Client: The target is L-dopachrome isomerase from a Verrucomicrobiales bacterium: MPLLKIQVSEEVSSEKVEVLLERGTDLVVDLMGKPRGVVQVVVEPGMAMAFGGEAGNSALVELRSLGLPEDMARELSAGICGMLEGELGVPAERVFINFFDFPRPMWGWDGKTFG

The starting nanobody, numbered sequentially along its chain: DVQLVESGGGLVQAGGSLRLSCAASGFTLDDYDMYWGRQAPGKGREWVSGIFAGSDITAYASSVKGRFTISRDNAKNTLYLQMNNLKPEDTALYYCVKDNLGDFGTTVSYGNLYYWGQGTQVTVSS

Predicted complex (target, then binder):
């Protein structure tokens, strides 16, 4: 049950947003092995953002999941940065990623919780 | 020893029904997220349906929603897939899958995230 939320500093065309939604979903399914039907991706372009005190092409990413081992988080960090660099030209050094491993009772879906 | 033994596959005409079973041993089925996966000839593995640990929450691939029903019987430690209104594109080797992610804490690696059964063949004739 992963949620991938991507905030980027630059404006992004609607066509590229659609690509990121699809690529982000594929990335999570491929690297985490979670069912595609419970993967959610959010893309928010045009965010007021500074990294190291500098404006410019940068991103803030959050990945929330039920179960998130350290080896998986390391692979996801590399994969997310590769996707953002390839699609948007965001340098990996200007990307922060926060990983959140949630208890099942704290994740709601379909009017219920997983706990 | 973890074992997953799928059964109930076979040849069926389009529009027909089959019920797949997966007998689990070596673990309590209700403690884990469990999936059905499939692999059609010449294609990659595809997730079909899931049922989540300790709950009655289920999820389905869009291609099977409304036709397939996942369930489990905790007394028999058995997972089921009821497949109705079968189509030729449902032809595949069907696998029972155990999600190991909750077992491993800080030591889980990609090499042991999932345990896959041997599979049971479903063939849908037009």
């Amino acid at each position: 049950m992963p949620l991938l939320k991507i905030q980027v500093s630059e404006e992004v065309s609607s066509e590229k947003v659609e690509v990121l939604l699809e690529r982000g979903t594929d990335l999570v399914v491929d690297l985490m092995g979670k069912p595609r039907g419970v993967v959610q991706v959010v893309v928010e372009p045009g965010m007021a953002m500074a990294f190291g005190g500098e404006a410019g092409n940068s991103a803030l990413v959050e990945l929330r999941s039920l179960g998130l081992p350290e080896d998986m988080a390391r692979e996801l960090s590399a994969g997310i940065c590769g996707m953002l660099e390839g699609e948007l030209g965001v340098p990996a050094e200007r990307v922060f990623i926060n990983f959140f491993d949630f208890p099942r009772p704290m994740w709601g879906w379909d009017g219920k919780t997983f706990g | 020893d973890v074992q997953l033994v799928e059964s109930g596959g076979g040849l069926v005409q389009a529009g027909g029904s089959l019920r797949l079973s997966c007998a689990a041993s070596g673990f309590t089925l209700d403690d884990y997220d469990m999936y059905w996966g499939r692999q059609a000839p010449g294609k990659g593995r595809e997730w079909v349906s899931g049922i989540f640990a300790g709950s009655d929450i289920t999820a389905y691939a869009s291609s099977v929603k409304g036709r397939f029903t996942i369930s489990r019987d905790n007394a028999k430690n058995t997972l089921y897939l009821q497949m109705n209104n079968l189509k030729p594109e449902d032809t595949a080797l069907y696998y029972c899958v155990k999600d190991n992610l909750g077992d491993f804490g800080t030591t889980v690696s990609y090499g042991n995230l999932y345990y896959w059964g041997q599979g049971t063949q479903v063939t849908v004739s037009s």

What is the site like?

Consultant: It spans target helices and loops, including Leu31 to Val38, Pro69 to Met72, Arg104, and a largely hydrophobic patch around Trp109 and Phe114. All structures and binding effects here are computed, not measured, and may be mistaken. Each mutant changes the template, meaning the best binder so far.

Client: What about Phe52 to Arg with Ile57 to Leu, both in CDR2?

Consultant: That is predicted to impair binding severely. The template's Phe52 rests against the target's Met1, Val38 and Phe114, and Ile57 against its Trp109, Lys112 and Phe114. The mutant has no reliable pose, but a charge probably suits this greasy patch poorly.

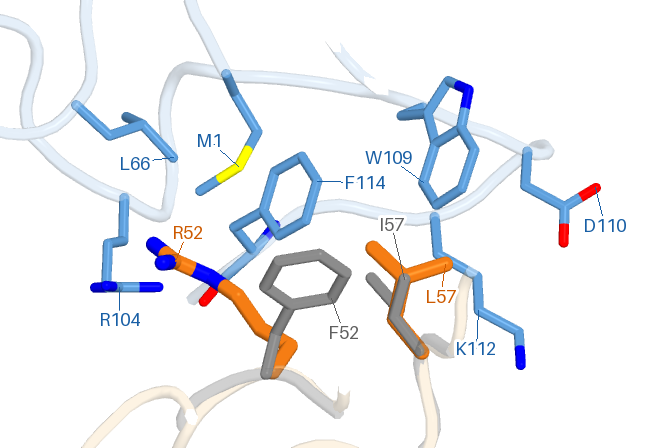
Phe52 to Arg and Ile57 to Leu, overlaid on the template pose near target Met1, Trp109 and Phe114, with old side chains gray, new ones orange and target residues blue. The close-ups each come from a single predicted structure, whose polar contacts are dashed; the text goes by what most predictions agree on, which may be fewer bonds.

Client: And Phe52 to Tyr, with Ser109 to Arg in CDR3?

Consultant: The calculation disfavors it and leaves its placement uncertain. Tyrosine adds a hydroxyl among nonpolar neighbors, while arginine adds bulk where serine only grazes the target's Asp71. Either could be responsible.

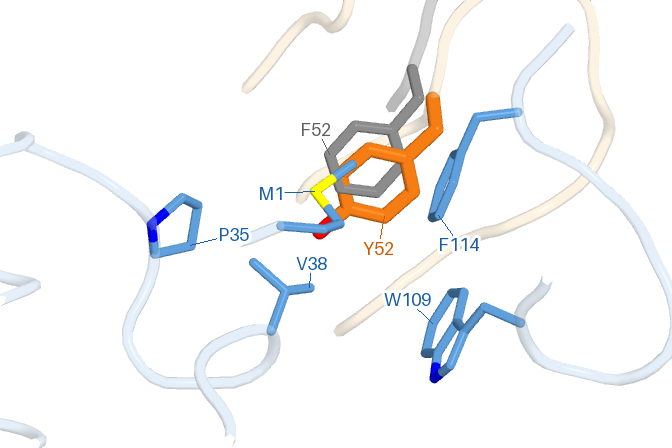
Phe52 to Tyr beside target Met1, Val38 and Phe114.

Client: Tyr35 to Leu in CDR1, with Tyr114 to Trp in CDR3?

Consultant: The predicted effect is negative. Tyr35 lies against the target's Pro35, and Tyr114 touches its Gly33 and hydrogen-bonds to its Met32 backbone. Both contacts may suffer, though no dependable pose shows how.

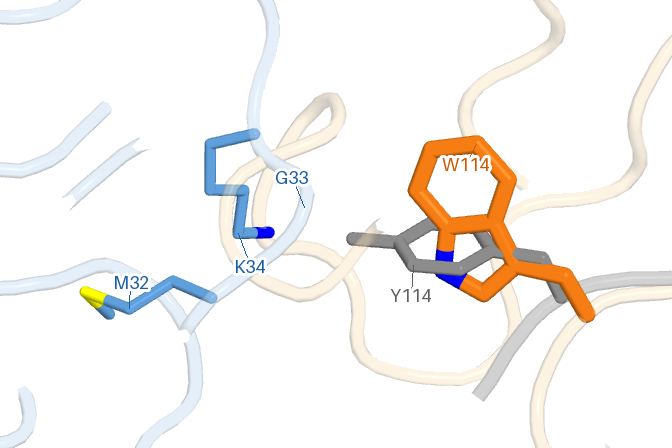
Tyr114 to Trp, overlaid on the template pose near target Met32, Gly33 and Lys34.

Client: How about Asp33 to Lys, Ser109 to Asp and Tyr110 to Phe?

Consultant: This mutant is strongly disfavored by the calculation. Its pose is unresolved, so I can only infer why. Lysine replaces Asp33's salt bridge to the target's Arg104 with like charges, and Asp109 could repel the target's Asp71. Phenylalanine also lacks the hydroxyl that presumably bonds Tyr110 to the target's Leu31 backbone.

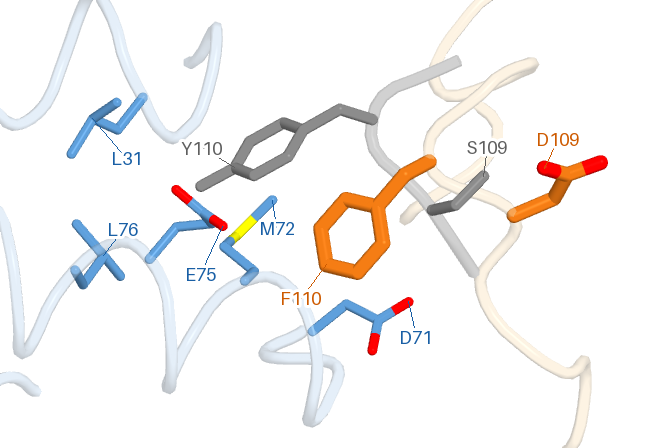
Tyr110 to Phe and Ser109 to Asp, overlaid on the template pose near target Leu31, Asp71 and Met72.

Client: Ile57 to Leu, Asp99 to Tyr and Asp103 to Ile?

Consultant: Together they are predicted to improve binding, and become the template. Leu57 keeps isoleucine's partners. In CDR3, position 99 trades a salt bridge with the target's Lys34 for packing against its Gly33 and Lys34 and a hydrogen bond to its Met32 backbone. Ile103 meets the target's Arg104, where aspartate had no lasting contact. The binder's Tyr110 and Tyr114 lose their backbone bonds, but added packing may compensate. No single change can claim the gain, though Leu57's presence here points to Arg52 as the earlier problem.

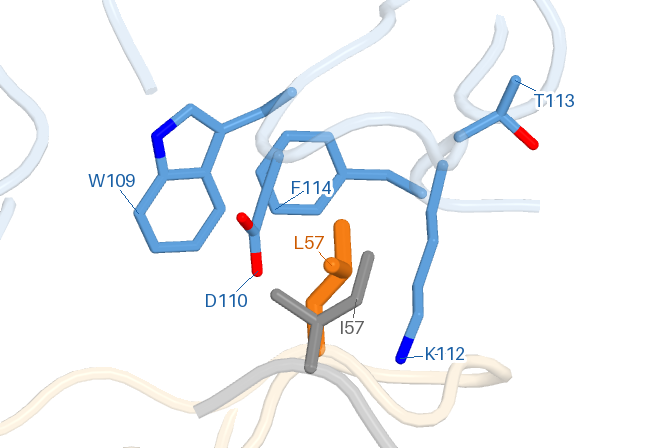
Ile57 to Leu beside target Trp109, Lys112 and Phe114.

Client: Leu101 to Thr with Val108 to Asn, in CDR3?

Consultant: The pair is predicted to impair binding. Leu101 nestles against the target's Pro69 and Met72, whereas the shorter, polar threonine only brushes Pro69. Asn108 gives up valine's faint contact with the target's Asp71. Lost hydrophobic packing is a plausible cause.

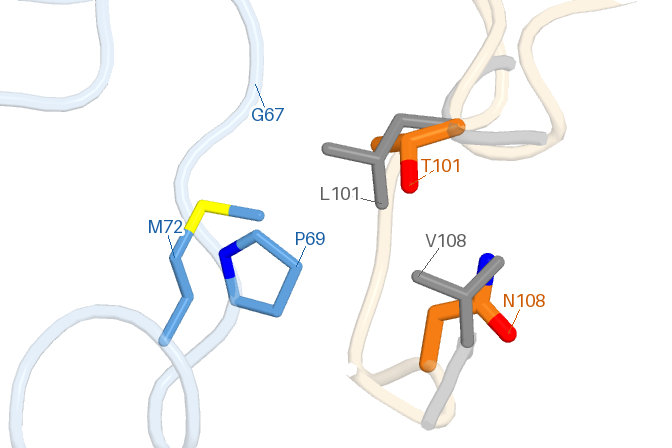
Leu101 to Thr and Val108 to Asn near target Gly67, Pro69 and Met72.

Client: Ala53 to Ser in CDR2, with Tyr99 to Phe?

Consultant: The predicted effect is strongly negative, with no trustworthy pose. Ala53 hardly reaches the target's Arg104 and Phe114. Phe99 keeps the ring but drops the hydroxyl, which may cost the bond to the target's Met32, although I cannot exclude an effect from serine.

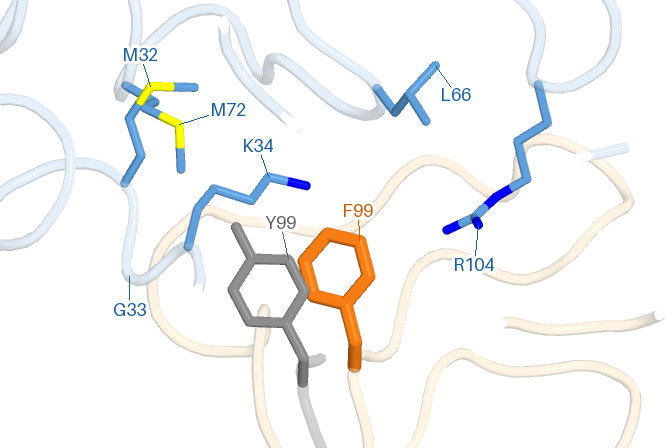
Tyr99 to Phe near target Met32, Gly33 and Lys34.

Client: What of Leu101 to Ile with Val108 to Thr?

Consultant: The calculation favors this mutant, so both changes carry forward. Ile101 packs against the target's Gly67 and Pro69, leaving its Met72, while Thr108 skims its Pro69 and Asp71. The binder's Asp56 also gains a salt bridge to the target's Lys112. Set beside Thr101, this suggests that position 101 prefers a sizeable nonpolar side chain.

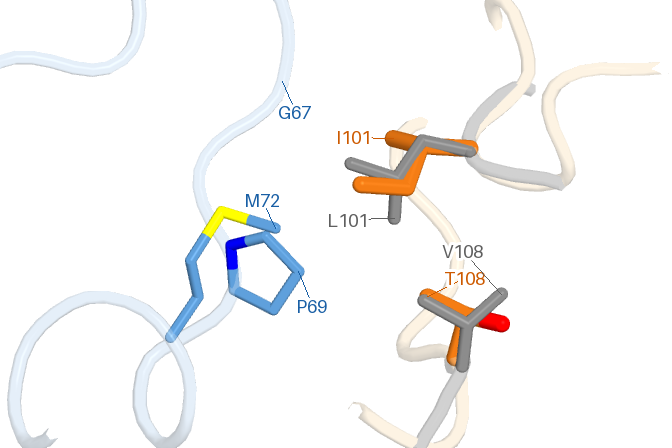
Leu101 to Ile and Val108 to Thr near target Gly67, Pro69 and Met72.

Client: Tyr110 to Pro and Tyr114 to Asn?

Consultant: The predicted effect is positive, making this the new template. In the preceding model, Tyr110 again bonds to the target's Leu31 backbone and packs against its Leu31, Met72 and Glu75; proline keeps none of that. Asn114 preserves a bond that Tyr114 by then makes to the target's Gly33 backbone. Elsewhere, the binder's Ser109 backbone bonds to target Asp71, its Leu113 reaches target Met32, and its Ala59 meets target Trp109. Perhaps shedding two large rings lets CDR3 settle better.

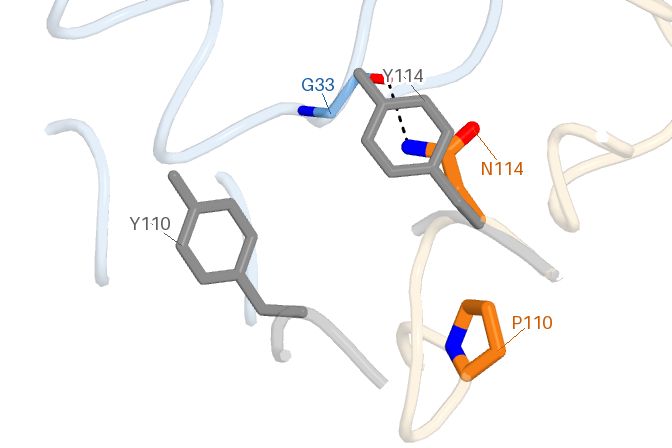
Tyr110 to Pro and Tyr114 to Asn, with target Gly33 shown and the old binder overlaid on the new pose.

Client: Asp33 to Glu, Leu57 to Pro and Asn114 to Thr?

Consultant: These are predicted to impair binding greatly. Glu33 keeps the salt bridge to the target's Arg104 and adds one to its Lys34. However, Pro57 loses the target's Trp109 and Lys112, retaining only its Phe114, and Thr114 loses the bond to its Gly33. Those losses may outweigh the extra charge pair.

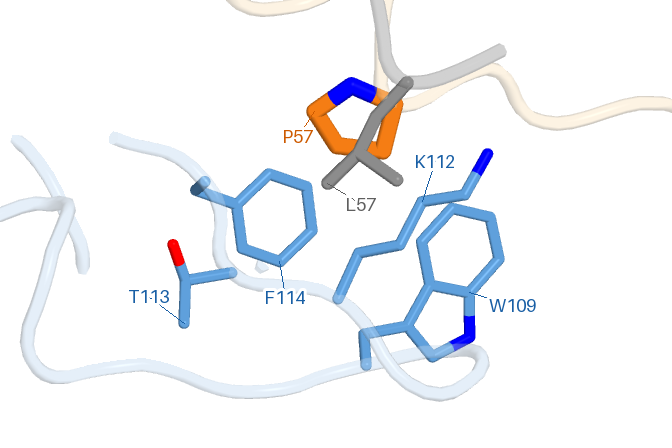
Leu57 to Pro beside target Trp109, Lys112 and Phe114.

Client: Ser55 to Tyr in CDR2, with Thr106 to Tyr in CDR3?

Consultant: The calculation disfavors them heavily. Ser55 just grazes the target's Phe114, while Tyr55 spreads over its Lys112, Thr113 and Gly115. Position 106 touches the target's Pro69 either way. The binder's Ser109, however, loses its backbone and side-chain bonds to the target's Asp71, so the added bulk may displace CDR3.

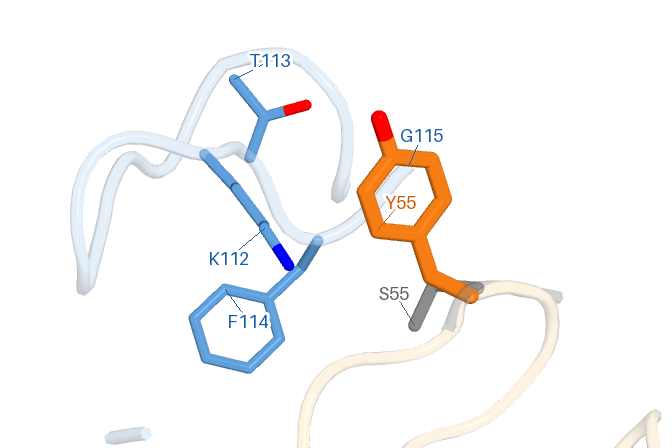
Ser55 to Tyr near target Lys112, Thr113, Phe114 and Gly115.

Client: Ser55 to Ile and Ser109 to Tyr?

Consultant: Here the predicted effect is negative. Ile55 sits more firmly on the target's Phe114, and Tyr109 bonds to its Glu75 and Leu31 backbone while packing against its Asp71, Met72 and Glu75. Yet serine's bonds to Asp71 disappear, and the binder's Leu113 leaves Met72. The new contacts apparently do not make up for the old.

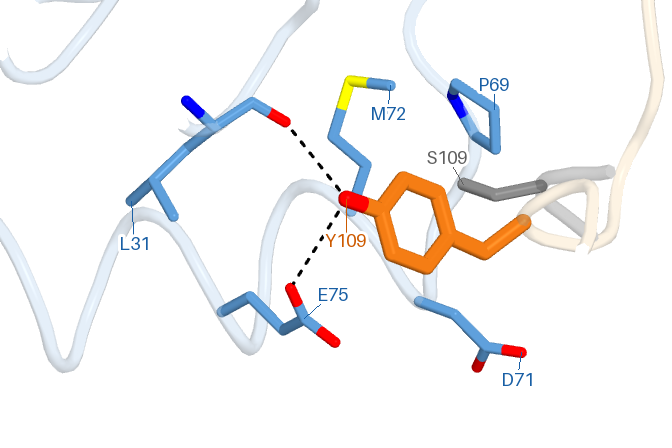
Ser109 to Tyr near target Leu31, Asp71, Met72 and Glu75.

Client: Asp33 to Tyr with Tyr99 to Lys?

Consultant: That mutant is sharply disfavored by the calculation and cannot be placed with confidence. Tyr33 cannot form a salt bridge with the target's Arg104. Lys99 removes the ring lying on the target's Gly33 and Lys34, and may repel that lysine.

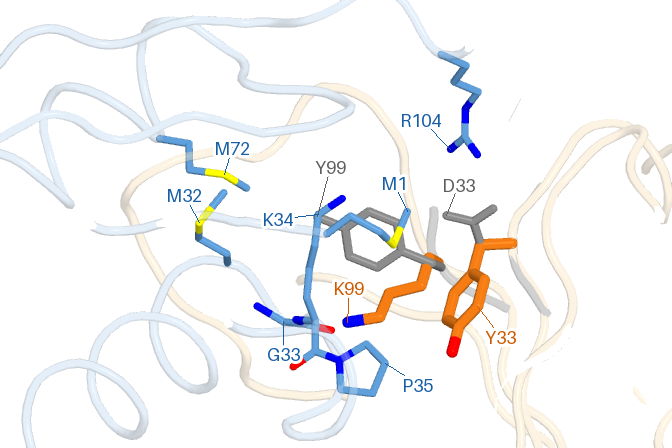
Tyr99 to Lys and Asp33 to Tyr, overlaid on the template pose near target Met32, Lys34 and Arg104.

Client: Phe52 to Lys, Ile103 to Val and Leu113 to Tyr?

Consultant: The predicted effect is large and negative, and the pose is uncertain. Lysine puts a charge where Phe52 meets the target's Met1, Val38, Trp109 and Phe114. Tyrosine could crowd Leu113's place against the target's Met32, Gly33 and Met72. Ile103 now scarcely touches the target's Arg104, so valine seems a less likely cause.

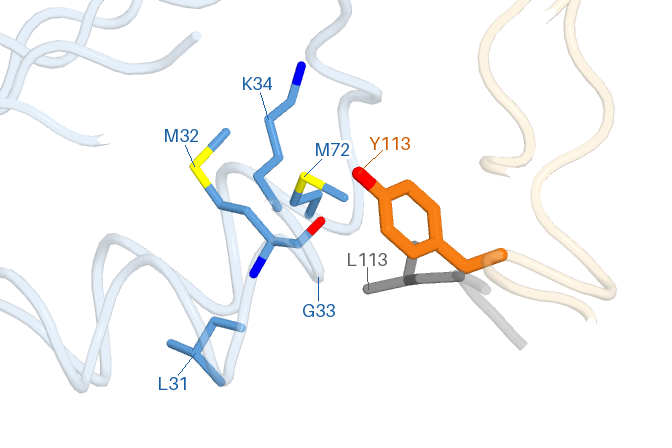
Leu113 to Tyr, overlaid on the template pose near target Met32, Gly33 and Met72.

Client: Phe52 to Glu with Thr107 to His?

Consultant: This is predicted to impair binding badly, again without a credible pose. A negative charge seems no more welcome in Phe52's hydrophobic patch than a positive one. Thr107 bonds backbone to backbone with the target's Glu70, which histidine could in principle preserve, so its role is unclear.

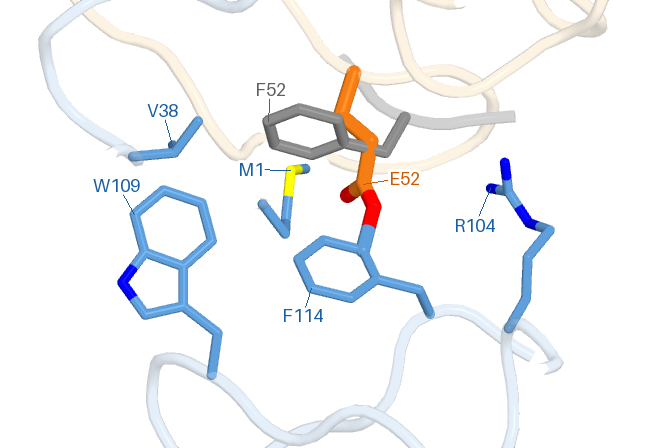
Phe52 to Glu near target Met1, Val38, Trp109 and Phe114.

Client: Which design comes out best overall?

Consultant: The template carrying Leu57, Tyr99, Ile101, Ile103, Thr108, Pro110 and Asn114. The calculation favors it strongly over the start, though its modelled interface is only moderately certain.

Its sequence is: DVQLVESGGGLVQAGGSLRLSCAASGFTLDDYDMYWGRQAPGKGREWVSGIFAGSDLTAYASSVKGRFTISRDNAKNTLYLQMNNLKPEDTALYYCVKYNIGIFGTTTSPGNLNYWGQGTQVTVSS

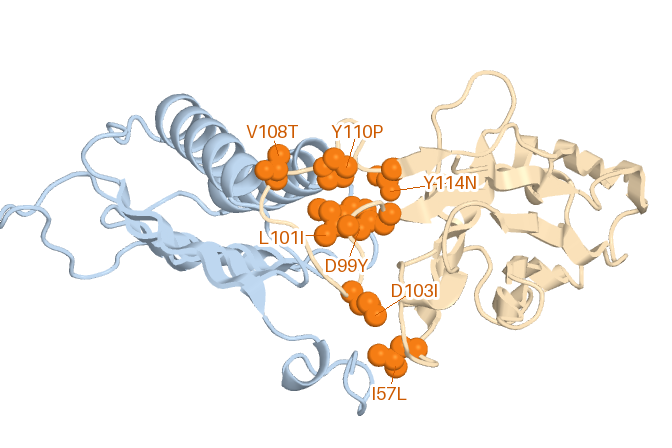
The final complex, with the target pale blue, the binder pale orange and side chains differing from the start as orange spheres.

Client: So what does this target want from a binder?

Consultant: The predictions favor nonpolar side chains on the target's Trp109 and Phe114 patch: phenylalanine at binder position 52 and leucine or isoleucine at 57. They keep the aromatic Tyr35 and Trp47 against target Pro35, and the acidic Asp33 facing target Arg104.

In CDR3, they favor Tyr99 and Asn114 bonding to the backbone of target Met32 and Gly33, with Leu113 packed alongside. Ile101 and Thr106 cover target Pro69, while Thr107's backbone and the small, polar Ser109 hold target Glu70 and Asp71. Position 110 needs no direct contact.

They argue against charge at binder position 52, losing the acid at 33 or the tyrosine at 99, proline at 57, a small polar residue at 101, and bulk at 55 or 109. Every mutant combines changes, so these preferences remain inferences, and extra contacts alone do not ensure better predicted binding.